# Designing a minibinder for a dioxygenase beta subunit

The target is the aromatic-ring-hydroxylating dioxygenase subunit beta from Sphingomonadaceae.

Target sequence: MNDQMAQRVDRFNALYGFYIDEKLEKWSSLFSEQCEYRITSKQNELTGLPAGFLFFESRDAMDDRVASLLHSNIYPEMALRHINAPCIITEITDGVIHASSNFVVFETRSQSDVFPYAAGRYIDELIENRDSGFEIRKRVCVIDNDIVRTLMAMPL

Starting binder: GVEETMDALEEEVEEYLEQGNDKLMLFQLDYMLNYARQARSLEGVARVERLVERLAEAGHLDEESVEFFQSQIEYTRARLAQ

The predicted pose of the binder on its target:
């Protein structure tokens, strides 16, 4: 039972990575209109500090971030590549699928080698729908990086 | 409220600065700006702008970071004026 759900979640995560890497303007469409997206570190989670690296509470906020990135000159100079591991379904209750999956994102800049951008895990609350198979109600990106090479302007 | 939240976020910027952790300070600045945008607070945006200027003058922000934040502040101010 969870194997079939996990396969569907894995395909959805592949679509997520494709949108973020290739079609950034479609990234927010994978989220519920009312949603939570956060990037935080393991240290922040352990200490209980309220701030993370990035926080959006709606699809509209995510769209505003994407638009602001397209306004700046940073976006065209780097390529990201998301690699996601198979997920673990931790719970299905009240129509909400709770899942976790590991990720690594690589960056490539013009005339440069490939570097790790971030590595960590997604902690998710997903809701089924007919169009894309799922909507993300909550995605918390917990990164393992203690040392960050540059400002993480691009989403994970 | 918004002012109280901005106070707390700025305190965290100062905390990272005191620790010598300029990189996490940068992330916290970005968080502050995204919060002000989401709260639709022009006063919050102006507050971030003054903080960026102060940190840049003190040598805690490189040229690329200053350019990024100035562009983001410009965009946000224009967006909120609509």

All structures and outcomes here are computed predictions, untested by experiment.

## Round 1: F to L at position 27, Y to I at 31, Y to K at 75

Q: If the starting binder, our reference, acquires these substitutions, which way does binding move?

A: Probably nowhere; the prediction stays flat, so the reference stands. The pose changes, however. Binder positions 27 and 31 both leave target F53, L27 for target L69, S72 and I74, and I31 for target L151. Binder K75 trades packing for a salt bridge with target D64.

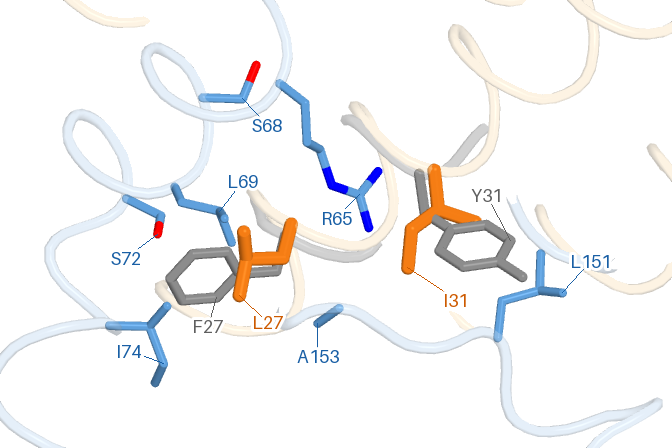
F to L at 27 and Y to I at 31, with the old binder overlaid on the new pose: old side chains gray, new orange, and target residues, including L69 and L151, blue. Only one of the repeated predictions is pictured each time, with dashes for its possible hydrogen bonds; only those that persist from model to model count as bonds in the text.

## Round 2: D to E at position 30, Y to H at 31, N to H at 34

Q: What would you expect from these substitutions?

A: Expect weaker binding, with no reliable pose to inspect. In the reference, binder D30 and N34 engage target R65, and binder Y31 covers target G52 through F55. Disturbing either patch could explain the loss.

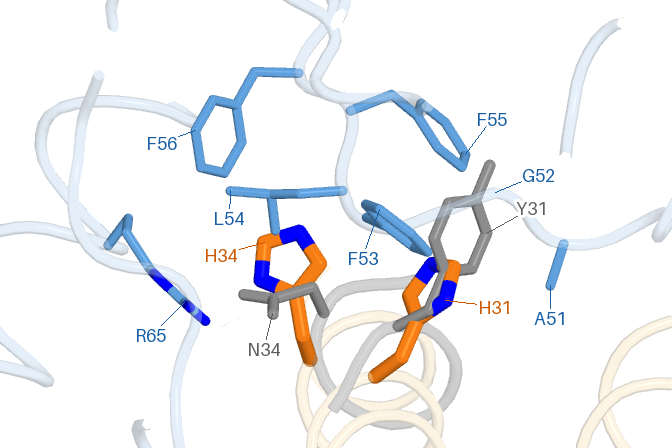
Y to H at 31 and N to H at 34, with target F53, F55 and R65.

## Round 3: N to I at position 34

Q: Does isoleucine here weaken or strengthen binding?

A: It strengthens predicted binding, and this design becomes the reference. Binder I34 gives up asparagine's hydrogen bond to target R65, but still rests against it and also reaches target F56. A branched hydrocarbon plausibly suits that aromatic neighbor better than an amide does.

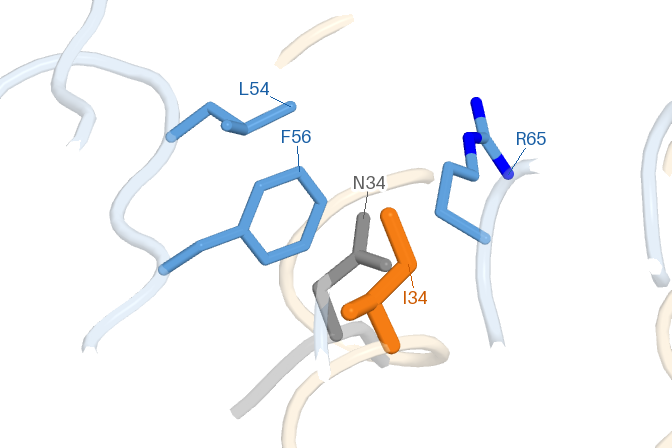
N to I at 34, with target L54, F56 and R65.

## Round 4: R to Y at position 37, E to Q at 64, F to H at 68

Q: Suppose the reference takes these substitutions: where does binding go?

A: Sharply downward, the prediction says, and no dependable pose emerges. The substitutions remove the charges pairing binder R37 with target D64 and binder E64 with target R109. A polar ring also replaces binder F68, which nestles among target L69, Y75, L151 and A153. Any of these could be responsible.

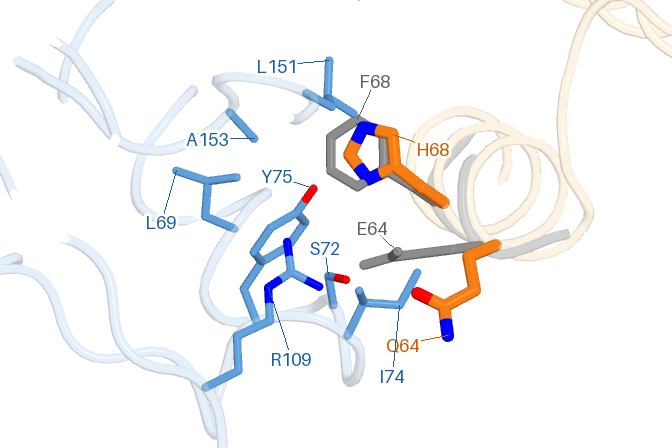
F to H at 68 and E to Q at 64, overlaid on the earlier pose, with target L69, R109 and L151.

## Round 5: K to H at position 23, F to V at 27, E to D at 64

Q: What should we expect when this variant meets the target?

A: Expect weaker binding. Binder F27 reaches target I39, F53, L54 and M152, whereas valine keeps only F53. Binder H23 shifts from target R149 and T150 toward I147, and the shorter binder D64 loses target I74 and R109. Reduced reach may be the common problem.

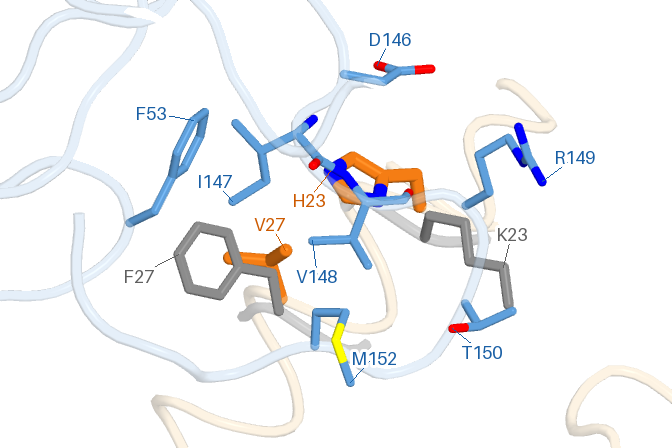
K to H at 23 and F to V at 27, with target F53, I147 and V148.

## Round 6: Y to F at position 75

Q: Does removing this hydroxyl weaken or strengthen binding?

A: Neither; predicted binding is steady, and the reference keeps tyrosine. The hydrogen bond to target D64 disappears while the ring still lies against target A67, S68 and H71, suggesting the hydroxyl is dispensable.

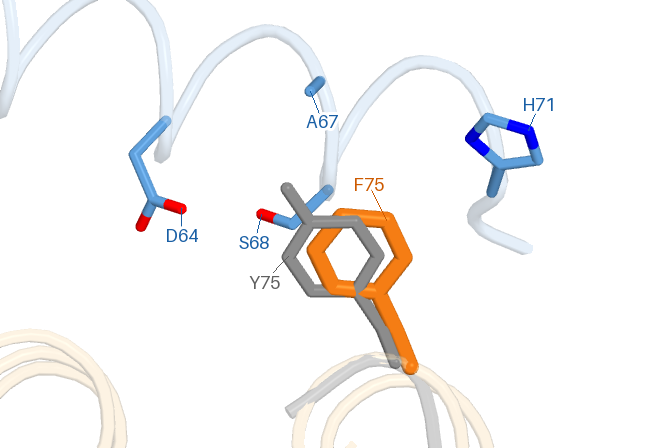
Y to F at 75, with target D64, A67, S68 and H71.

## Round 7: Y to R at position 75

Q: If arginine goes there instead, which way does binding move?

A: Far downward in the prediction, leaving no trustworthy pose. The target helix bearing A67, S68 and H71 seems to prefer a ring to a flexible, charged chain. Lysine is tolerated in round 1, but with other substitutions and a different pose.

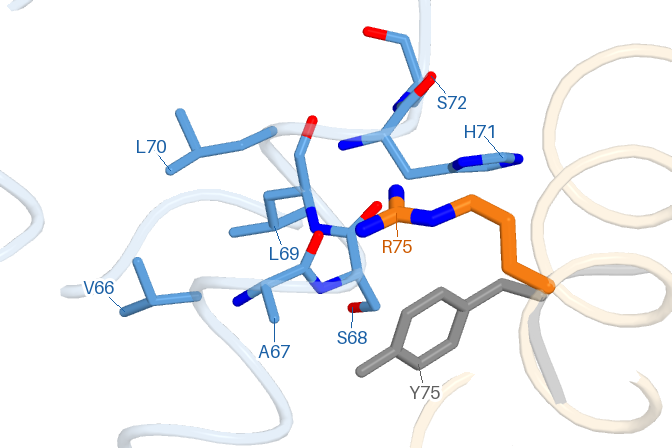
Y to R at 75, overlaid on the earlier pose, with target A67, S68 and H71.

## Round 8: E to D at position 12, K to R at 23, Y to F at 31

Q: What would you expect of this combination?

A: Expect weaker binding. Binder F31 keeps its packing but cannot make tyrosine's hydrogen bond to the target F55 backbone. Binder R23 loses target T150, and binder D12 only grazes target L49. The individual effects cannot be separated.

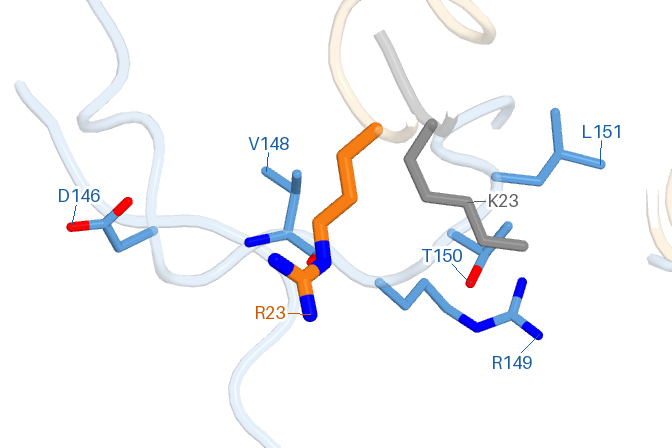
K to R at 23, with target V148, R149 and T150.

## Round 9: E to R at position 12, N to H at 21, I to T at 34

Q: Do these substitutions weaken or strengthen binding?

A: They greatly weaken predicted binding. Binder R12 gains target L49, but binder H21, in a loop, loses a hydrogen bond to the target D146 backbone. Binder T34, smaller and more polar than isoleucine, scarcely reaches target F56 and R65, which may contribute.

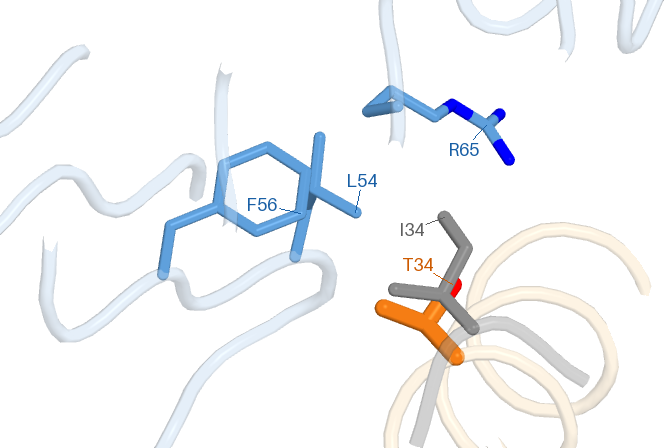
I to T at 34, with target L54, F56 and R65.

## Round 10: Q to A at position 28

Q: If this side chain shrinks, where does binding go?

A: Downward, by the prediction. Binder Q28 only brushes target G52 and F53, and alanine still brushes F53. The cost may be indirect: binder L24, Q38 and R79 lose packing against target V148, A61 and D64, respectively.

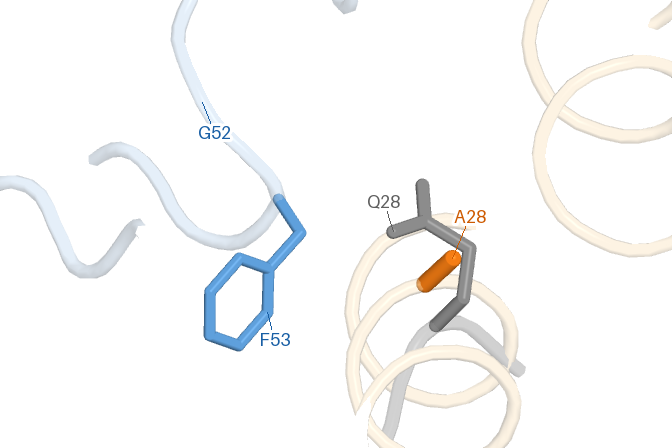
Q to A at 28, with target G52 and F53.

## Round 11: Q to Y at position 28

Q: What would you expect from tyrosine there?

A: Expect weaker binding again. Binder Y28 finds no stable partner, and binder L24 and Q38 lose the same packing. Glutamine may help seat the helix, though its direct contacts do not explain how.

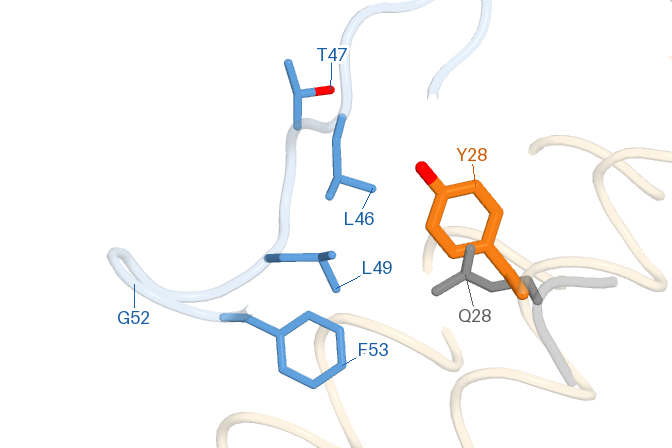
Q to Y at 28, with target L49, G52 and F53.

## Round 12: S to A at position 71

Q: Does alanine here weaken or strengthen binding?

A: Neither, as modelled, so serine stays. Binder S71 skims target H71 and S72, while alanine settles against S72. Binder L24 loses target V148 here too, so that loss alone seems unlikely to explain earlier declines.

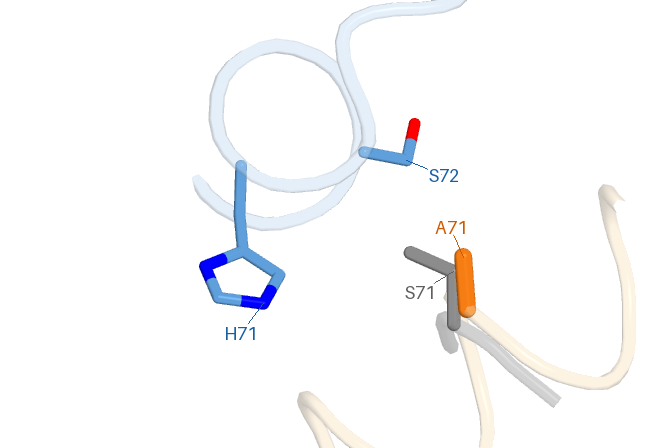
S to A at 71, with target H71 and S72.

## Round 13: L to P at position 26, Q to W at 38, R to Y at 79

Q: Should the reference acquire these, which direction does binding take?

A: Steeply downward, the prediction says. Target D64 loses its hydrogen bonds from binder Q38 and Y75 and its salt bridge with binder R79. Proline may also distort the binder's second helix.

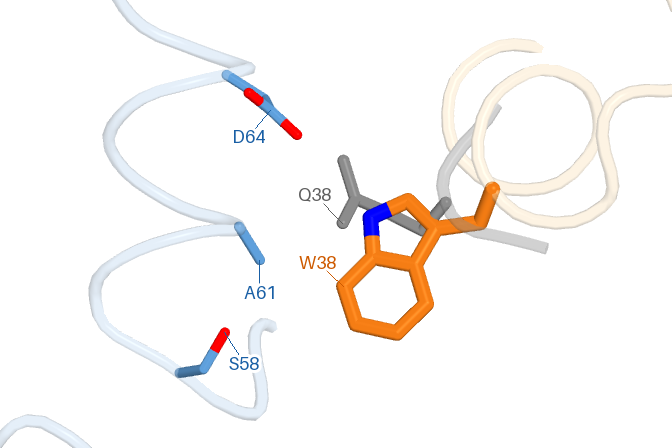
Q to W at 38, with target S58, A61 and D64.

## Round 14: E to I at position 12, F to N at 27, Y to F at 75

Q: What would you expect with these applied?

A: Expect much stronger binding; this design becomes the reference. Binder I12 lies against target P50 and A51, where glutamate has no lasting contact. Binder N27 gives up the ring but touches target F53 and L151 and hydrogen-bonds to the backbone of target T150 and M152. Since binder F75 is neutral alone, the gain probably involves position 12, 27 or both.

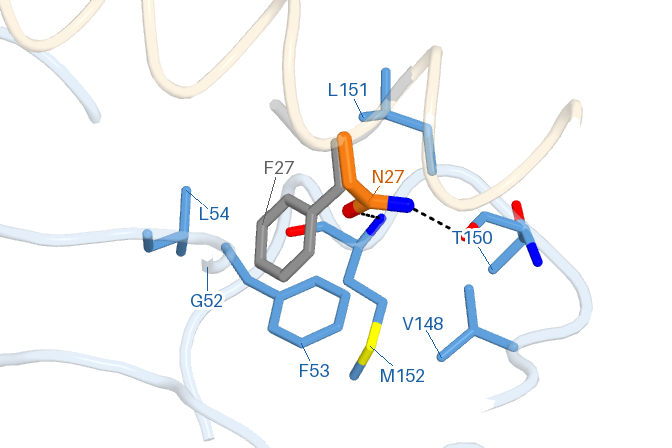
F to N at 27, with target F53, T150, L151 and M152.

## Round 15: K to V at position 23, A to H at 39, S to A at 65

Q: Does this set weaken or strengthen binding?

A: It greatly weakens modelled binding. Binder V23 keeps target V148 and R149 and adds T150, binder H39 hydrogen-bonds to target E57, and binder A65 stays unengaged. Losses elsewhere may outweigh these gains: binder I12 leaves target P50 and A51, and binder N27 leaves target F53.

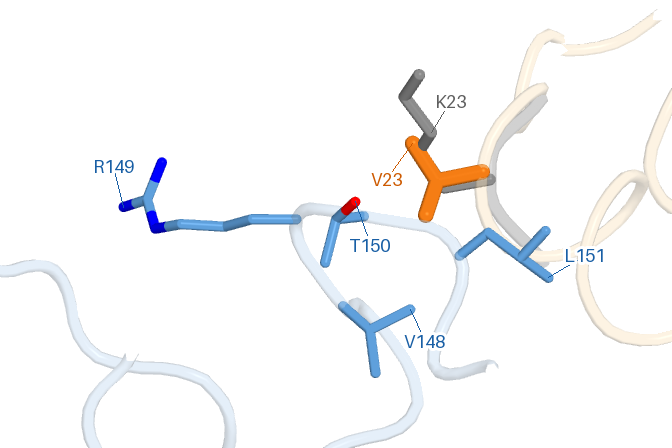
K to V at 23, with target V148, R149 and T150.

## Round 16: E to R at position 11, Q to R at 19, K to V at 23

Q: With these in the reference, which way does binding move?

A: Far downward, as computed. Neither arginine makes much contact, and binder V23 holds only target V148. Binder I12 loses target A51, and binder N27 its hydrogen bond to target T150. Valine is a suspect shared with round 15, but is never tested alone.

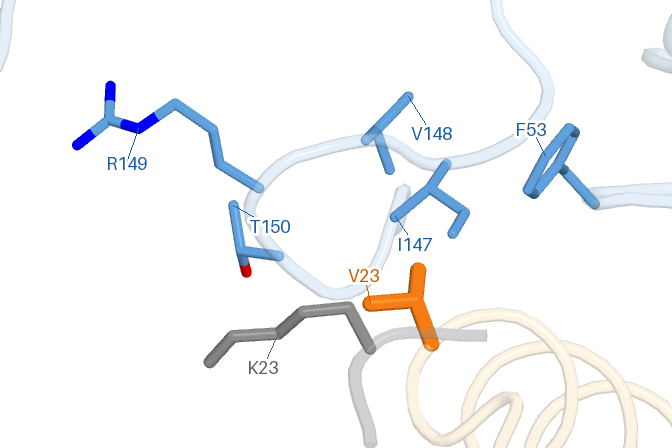
K to V at 23, with target I147, V148 and R149.

## What the target wants

The best design comes from round 14, carrying E to I at position 12, F to N at 27, N to I at 34 and Y to F at 75.

Final binder: GVEETMDALEEIVEEYLEQGNDKLMLNQLDYMLIYARQARSLEGVARVERLVERLAEAGHLDEESVEFFQSQIEFTRARLAQ

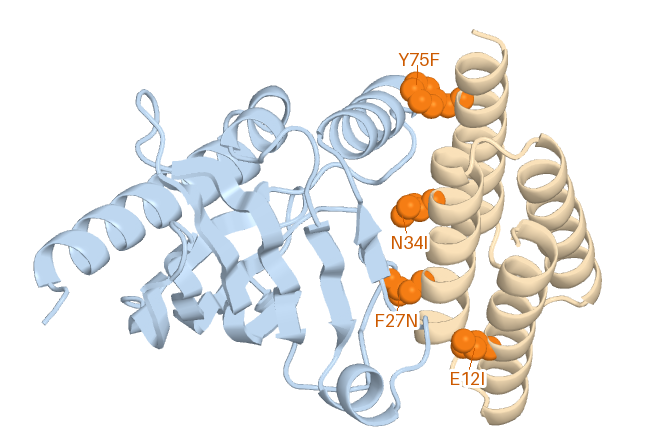
The final complex, target pale blue and binder pale orange, with side chains changed from the start as orange spheres.

The predictions favor hydrophobic cover for target F53 through F56, supplied by binder Y31 and I34; isoleucine at 34 is the only gain shown in isolation. They also favor, tested together, a nonpolar binder residue 12 beside target P50 and a backbone-bonding amide at binder 27.

Binder position 75 appears to need an aromatic ring in this pose, with or without a hydroxyl. Grouped substitutions more tentatively support keeping binder K23 by target V148, binder F68 in its hydrophobic patch, and binder D30, Q38 and R79 as polar partners for target R65, the strand backbone and D64.

The predictions disfavor arginine at binder 75 and alanine or tyrosine at 28 and, less certainly, valine at 23, proline at 26 and threonine at 34.